User: The target is Protein PET54 from Saccharomyces cerevisiae.

Target sequence: MKASSKAIKLVLDHLKSTGRVLGSVESGNSATISEKTASVNKQQQLQEKKPSVLQYRSYNPYLVKEDFLSILPENLYKKRGQFTNELDFQLMKVRDPKYFQFKDQYYLFFNDYNSLTEYIKLTKHSRINKIRVKMTPLAQPLPTLLTKLQRYSKNLYNAFRSSEQYFEGLNEKVDVSGEFTTNQLRSILDSVEEIENKSVLVWNIPTKLRSHDILNYFWFYNIRSSFKIYWDDEMKRNLRFISFENSHDAYRFKRNYHGLLAKELLTLSEKGDAADYSLEMDDSKILIEHLSE

Starting minibinder: SDEVRYLLERARFLLFYAQWLIRFAEYFADQGDYEEAIELFNEALEILERALDLLDRARKKAEELGDPSLAEKIRDLMKEARERLEEAEELIQRAEQKLKEK

Folding the sequences together gives this model.
């Protein structure tokens, strides 16, 4: 019976909507921008160097590109070739650059501003999962956006390579002087997507397991890098970054271990010692997020 | 100051973790496993209470350093965290009621 599950989901969605953290500052929504002309729009774009990026705020971390395509009018949606050429965009889940945690927002990167404005026009009355969409052009200047993306990209790339590079790189300055180009933006987005496809965040792997233990226990998965991003000794909770040589192993790892008890994870390992396993394990669940989904 | 920044960083980490616990509780509740959902909600409550303690300590330190603007921002975040905590307590009560109905 699923009726109680739906009611619980609605209450949980409300709880998620009110559970913003300090780093999740919502931008104000001004819906009164209706007086601009075509000539003014061109002048603004040249003078302000606005990126062709839409911001969509949502507490749902599971949205994919199809969710944003499916809200277009049906006749335009079913002509995929035309949408690919005119309204093509790249979707990015916005994440904190230190802990890679979802920040309750998505960016849609369009090829040009006309495509952005047409998407807004076509979707202004649409809903995703019964929630009215509100697509807001990103107000930040292009250099500010570039700096944020470069910081995220650099931290992610360093984490993908090793713990040492990640931690050494956290305080390194990101130099983004000069104008941002469309080719550089695309290159950054593509490299981020490639790494995210091969990476997971894992809560609650037992704190006694070192990086070499992880590599040995999960040798089937071609793990590239594994280390704790953060740990809290008082609460005994940790967040681990794990990257893989390919995306298939990242998906397979999540499929096999998400939601398992930490002690059960060690029992499934070829190198698990049952006596050592039972001595200090708590009942924490292994919680896994794949960065691309 | 370094102490306020440290306390805020710890609180932010715990708030992220509490959010993930709630997401996983939603997963188990969708499967009809209300016992597991309640366990995760109760852990989220414990984590939220600890985050509130860290935020309160950070607020007091910001006031000692003469930064009332920062203290006010921390107070606002504490209010939001308390609202989440109260809502989680309501979810636990509802899930317990659903479990008893079986």
């Amino acid at each position: 019976m699923k009726a109680s599950s739906k009611a619980i989901k609605l209450v949980l969605d409300h709880l998620k909507s009110t559970g913003r953290v300090l780093g999740s500052v919502e931008s104000g929504n001004s819906a009164t921008i209706s007086e601009k002309t075509a000539s003014v729009n061109k002048q603004q774009q040249l003078q302000e160097k606005k990126p062709s990026v839409l911001q969509y705020r949502s507490y749902n971390p599971y949205l994919v590109k199809e969710d944003f395509l499916s809200i277009l009018p049906e006749n335009l949606y079913k002509k995929r070739g035309q949408f690919t050429n005119e309204l093509d965009f790249q979707l990015m889940k916005v994440r904190d650059p230190k802990y890679f945690q979802f920040k309750d927002q998505y960016y849609l990167f369009f090829n040009d501003y006309n495509s952005l404005t047409e998407y807004i026009k076509l979707t202004k009355h649409s809903r995703i999962n019964k929630i009215r969409v509100k697509m807001t052009p990103l107000a930040q200047p292009l250099p500010t956006l570039l700096t944020k993306l470069q910081r995220y990209s650099k931290n992610l790339y360093n984490a993908f390579r090793s713990s040492e590079q990640y931690f050494e790189g956290l305080n390194e300055k990101v130099d983004v002087s000069g104008e941002f180009t469309t080719n550089q933006l695309r290159s950054i987005l593509d490299s981020v997507e490639e790494i995210e496809n091969k990476s997971v965040l894992v809560w609650n792997i037992p704190t006694k397991l070192r990086s070499h233990d992880i590599l040995n226990y999960f040798w089937f998965y071609n793990i590239r890098s594994s280390f704790k991003i953060y740990w809290d000794d008082e609460m005994k909770r940790n967040l681990r970054f794990i990257s893989f040589e390919n995306s298939h192993d990242a998906y397979r790892f999540k499929r096999n271990y998400h939601g398992l008890l930490a002690k059960e994870l060690l029992t499934l390992s070829e190198k698990g010692d049952a006596a050592d396993y039972s001595l200090e394990m708590d009942d924490s669940k292994i919680l896994i997020e794949h960065l691309s989904e | 100051s370094d102490e306020v920044r440290y306390l805020l960083e710890r609180a932010r980490f715990l708030l992220f973790y509490a959010q993930w616990l709630i997401r996983f509780a939603e997963y188990f509740a969708d499967q009809g496993d209300y016992e597991e959902a309640i366990e995760l909600f109760n852990e989220a409550l414990e984590i939220l209470e600890r985050a509130l303690d860290l935020l309160d300590r950070a607020r007091k330190k910001a006031e000692e350093l003469g930064d009332p603007s920062l203290a006010e921002k921390i107070r606002d975040l504490m209010k939001e965290a308390r609202e989440r905590l109260e809502e989680a307590e309501e979810l636990i009560q509802r899930a317990e009621q659903k479990l008893k109905e079986k």

Advisor: All structures and outcomes here are computed predictions, with no binding measurements behind them.

User: In the model, do methionine in place of the binder's Leu14 and asparagine in place of its Lys98 tighten or loosen the complex?

Advisor: Neither; the modelled complex is about as tight as before. In helix 1, methionine rests against the target's Met235 just as leucine does, so either hydrophobic side chain seems to serve. Position 98, in helix 3, makes no lasting contact. The starting design remains the running best.

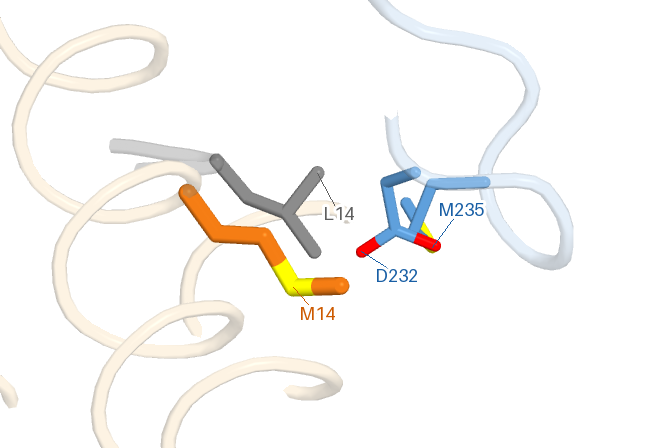
Methionine (orange) in place of Leu14 (gray), with the target's Asp232 and Met235 in blue. Throughout, dashed lines are the polar contacts of just the one model drawn; the description keeps to bonds found in a majority of the models.

User: How would binding shift with glutamine in place of Arg57?

Advisor: It would probably not shift. Neither residue at this helix 2 position holds on to the target, which may be why the charge is dispensable. The edit is dropped.

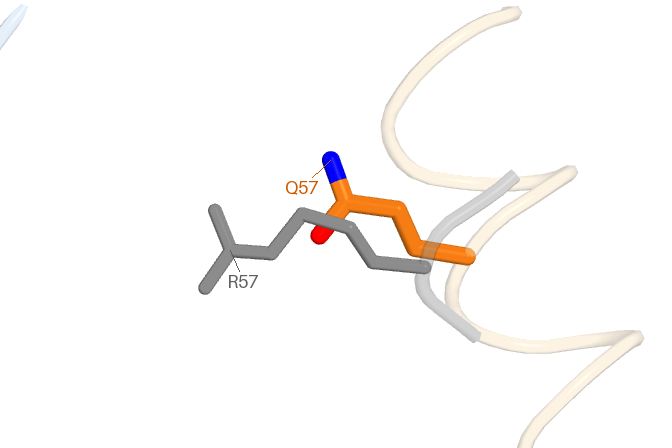
Glutamine in place of Arg57, with no target residue near enough to draw.

User: Is binding diminished with glutamate in place of Asp30 and lysine in place of Arg84?

Advisor: No, predicted binding is about the same. Both edits preserve charge at marginal contacts. Position 30, in helix 1, loses a faint touch with the target's Ser5, while position 84, in helix 3, goes from grazing the target's Arg20 to grazing its Asp104. The running best stands.

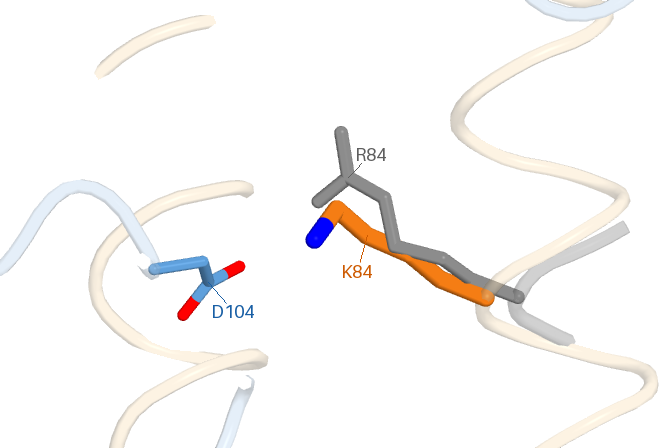
Lysine in place of Arg84 near the target's Asp104, with the old binder overlaid on the new pose.

User: Claim: the mutant with threonine in place of Glu36 binds better than the running best. Agree or disagree?

Advisor: Agree, it is predicted to bind better. Glu36, in helix 2, forms a salt bridge with the target's Lys285, whereas the shorter, neutral threonine nestles against that lysine. The binder resettles: its Gln19 and Arg23 reach the target's Tyr59 and its Trp20 meets the target's Pro61, though its Phe13 and Tyr17 lose some contacts. The new seating may be worth more than the salt bridge. This mutant becomes the running best.

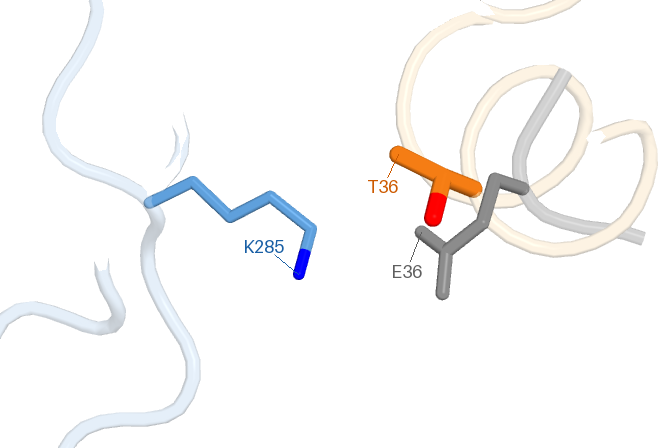
Threonine in place of Glu36, beside the target's Lys285.

User: Predict which way affinity moves with leucine in place of Phe28, lysine in place of Arg50, glutamine in place of Arg57, lysine in place of Arg84 and leucine in place of Glu87.

Advisor: Upward; predicted affinity rises slightly. In helix 2, Lys50 retains arginine's salt bridge to the target's Glu234 and its contact with Met235, while position 57 stays unengaged. Leu28, in helix 1, gives up light contacts around the target's His258. In helix 3, position 84 still only skims the target, and position 87 eases away from the target's Leu15. No single edit can take the credit, and all five enter the running best.

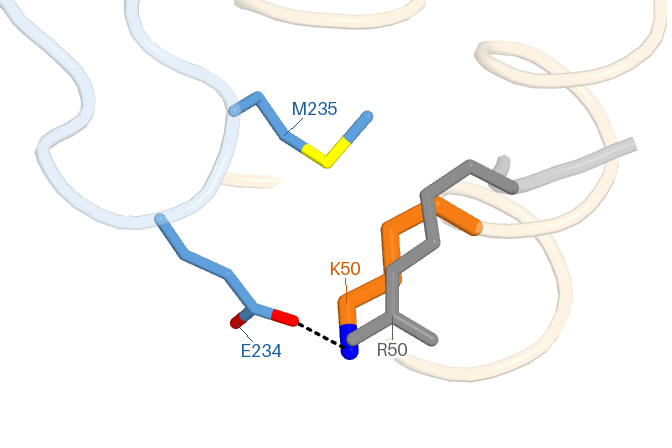
Lysine in place of Arg50, with the target's Glu234 and Met235.

User: Do arginine in place of Tyr6 and arginine in place of Leu91 tighten or loosen the modelled complex?

Advisor: Neither; its computed strength is essentially unchanged. Position 6, in helix 1, finds no stable partner either way. In helix 3, Leu91 is by now disengaged, and arginine there merely brushes the target's Ala3, Ser4 and Ala7. Neither edit is kept.

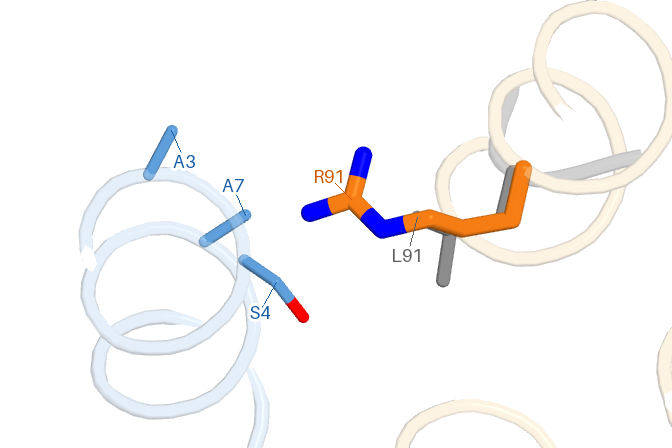
Arginine in place of Leu91 near the target's Ala3, Ser4 and Ala7, with the old binder overlaid on the new pose.

User: How would binding shift with arginine in place of Glu39 and glutamate in place of Leu77?

Advisor: It is expected to stay level. These positions, in helices 2 and 3, lack persistent target contacts before and after, so the new charges presumably have little to act on. The mutant is set aside.

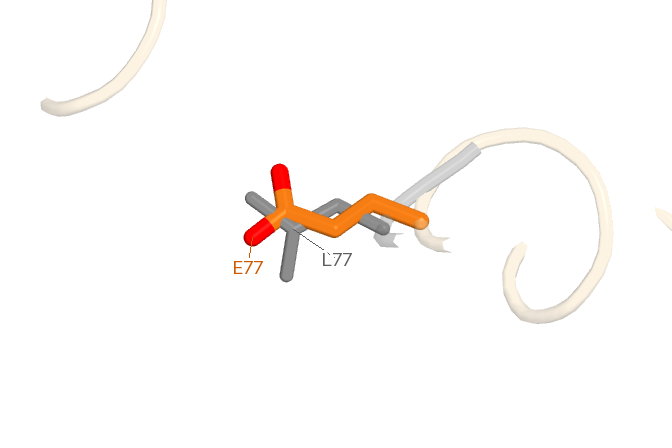
Glutamate in place of Leu77, with no target residue within drawing range.

User: Is binding diminished with tryptophan in place of Leu91?

Advisor: No, modelled binding is undiminished, but no better. The large ring gains no more of a foothold than leucine, so its extra hydrophobic surface apparently goes unused. Leucine stays.

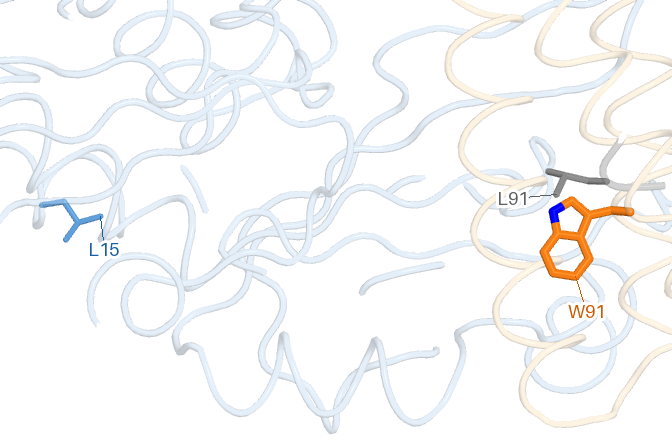
Tryptophan in place of Leu91, with the target's Leu15.

User: Claim: the mutant with tyrosine in place of Phe24 and glutamate in place of Tyr27 beats the running best. Agree or disagree?

Advisor: Disagree; it is predicted to bind slightly worse. Phe24, in helix 1, lies against the target's His258, Gly259, Lys285 and Leu287, of which tyrosine keeps only His258 and Leu287. A turn along, Glu27 adds a hydrogen bond to the target's Tyr62, where Tyr27 has no firm contact. The lost packing may outweigh that bond, but the two effects cannot be separated. Both edits are dropped.

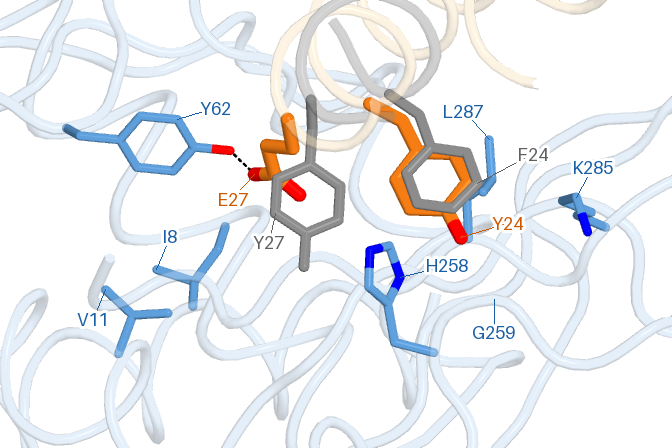
Tyrosine in place of Phe24 and glutamate in place of Tyr27, with target residues including Tyr62, His258 and Leu287.

User: Predict the direction of affinity with arginine in place of Tyr6 and phenylalanine in place of Leu87.

Advisor: Neither direction; predicted affinity holds about steady. Arg6 again goes unpartnered, and position 87 trades a glancing contact with the target's Leu15 for one with its Tyr59. The running best is unchanged.

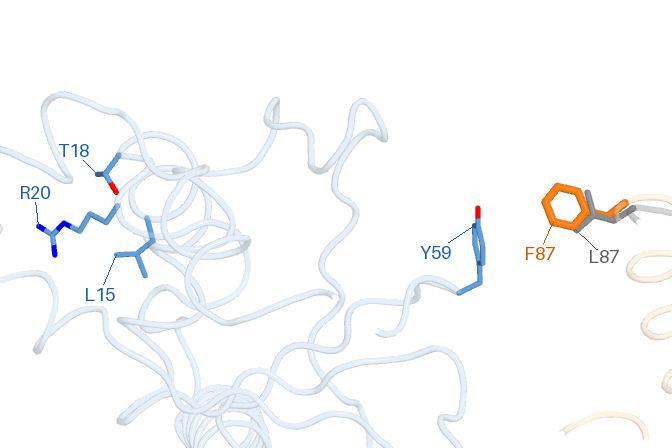
Phenylalanine in place of Leu87, with the target's Leu15, Thr18, Arg20 and Tyr59.

User: In the model, does tyrosine in place of Phe16 tighten or loosen the complex?

Advisor: It tightens the modelled complex. Phe16, in helix 1, sits among the target's Asp96, Tyr99, Gln101 and Trp203. Tyrosine keeps the last two, adds contact with the target's Phe102, and hydrogen bonds to that residue's backbone and to the target's Glu289. The hydroxyl seems to satisfy polar groups that a bare ring cannot. The binder also shifts, bringing its Trp20 against the target's Pro61 and Tyr62. This edit joins the running best.

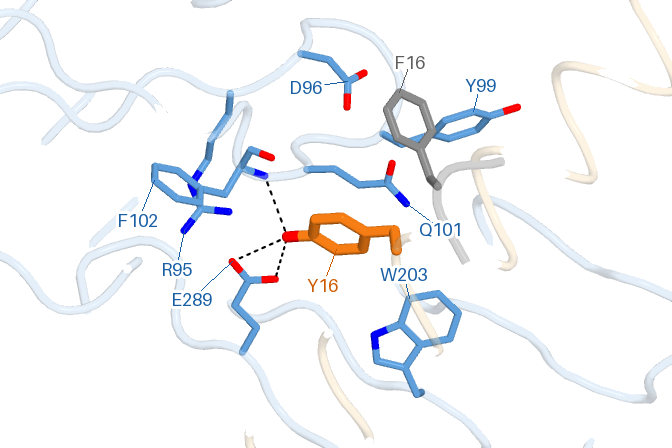
Tyrosine in place of Phe16, with target residues including Gln101, Phe102, Trp203 and Glu289.

User: How would binding shift with glutamate in place of Leu77, arginine in place of Lys84 and arginine in place of Leu91?

Advisor: It would probably not shift, by the prediction. None of the three old residues has a lasting target contact. Arg84 gains a salt bridge with the target's Asp104, but the binder's Tyr17 and Trp20 lose some packing, which may cancel the gain. These edits are not adopted.

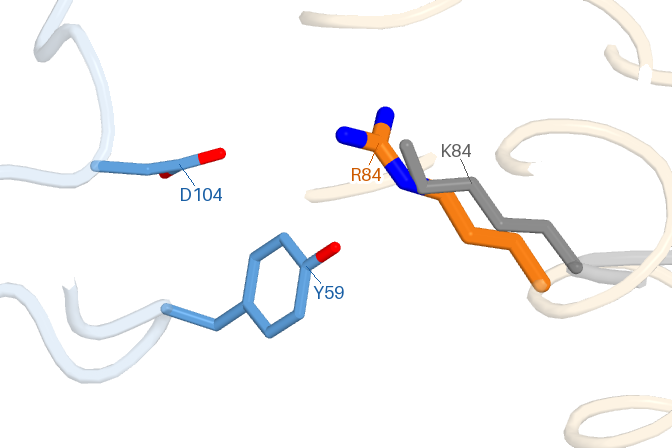
Arginine in place of Lys84, with the target's Tyr59 and Asp104.

User: Is binding diminished with just arginine in place of Lys84 and arginine in place of Leu91?

Advisor: Yes, predicted binding is diminished. Unlike the unengaged lysine, Arg84 hydrogen bonds to the target's Tyr59 and to the backbone of its Ala3 and Ser4, while position 91 stays free. The binder's Trp20 slips off the target's Pro61 and Tyr62, suggesting that peripheral contacts come at the expense of central ones. The previous mutant differs only by Glu77, whose lack of contacts leaves the gap unexplained. The running best stands.

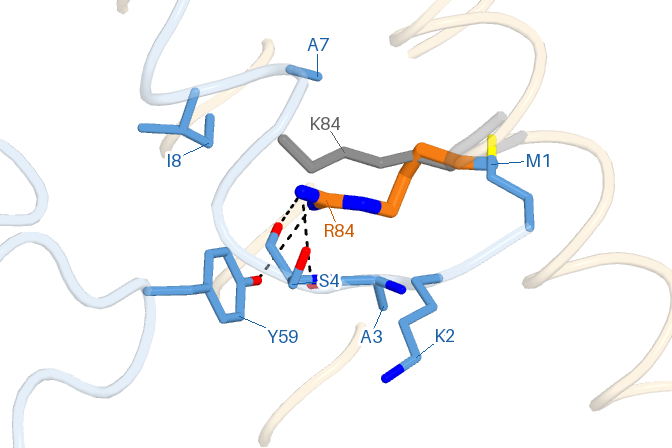
Arginine in place of Lys84 near the target's Met1, Ala3, Ser4 and Tyr59, with the old binder overlaid on the new pose.

User: Claim: histidine in place of Arg12, arginine in place of Glu39 and arginine in place of Leu91 make a better binder. Agree or disagree?

Advisor: Disagree; it is predicted to be about equal. All three positions start without firm contacts. His12, in helix 1, gains a hydrogen bond to the target's Glu26, Arg91 leans on the target's Val11, and Arg39 stays free. The binder's Trp20 loses its hydrogen bond to the target's Glu289, perhaps offsetting these additions. None is kept.

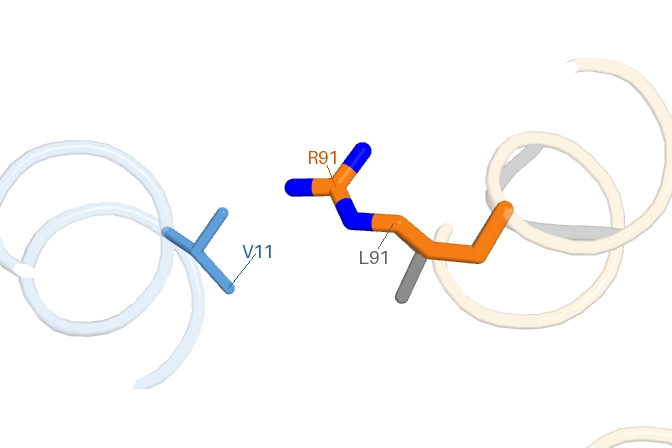
Arginine in place of Leu91 beside the target's Val11, with the old binder overlaid on the new pose.

User: Which design is best overall?

Advisor: The one carrying Tyr16, Leu28, Thr36, Lys50, Gln57, Lys84 and Leu87. It is predicted to bind far better than the start, with a confidently modelled interface.

Its sequence: SDEVRYLLERARFLLYYAQWLIRFAEYLADQGDYETAIELFNEALEILEKALDLLDQARKKAEELGDPSLAEKIRDLMKEAREKLELAEELIQRAEQKLKEK

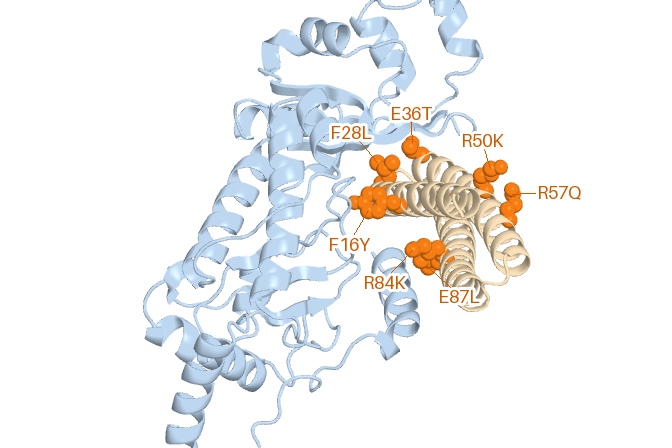
The whole final complex, with the target pale blue, the binder pale orange and side chains that differ from the start as orange spheres.

User: What does this target want from a binder?

Advisor: The predictions favor an aromatic face on helix 1. The binder's Phe13, Tyr16 and Tyr17 gather around the target's Trp203, its Trp20 meets the target's Pro61, Tyr62 and Glu289, and its Phe24 covers the target's His258 and Leu287. Position 16 benefits from a hydroxyl, while position 14 accepts leucine or methionine.

Complementary charges border this face: the binder's Glu9, Arg10, Glu43 and Lys50 pair with the target's Lys98, Asp232, Arg237 and Glu234, respectively. At position 36, however, small, neutral threonine is favored over a salt-bridging glutamate.

The predictions give no reason to add bulk or charge at position 91. They weigh slightly against combining Tyr24 with Glu27, and more plainly against Arg84 with Arg91 while Leu77 remains. New contacts at the edge appear to be worth little when they disturb Trp20.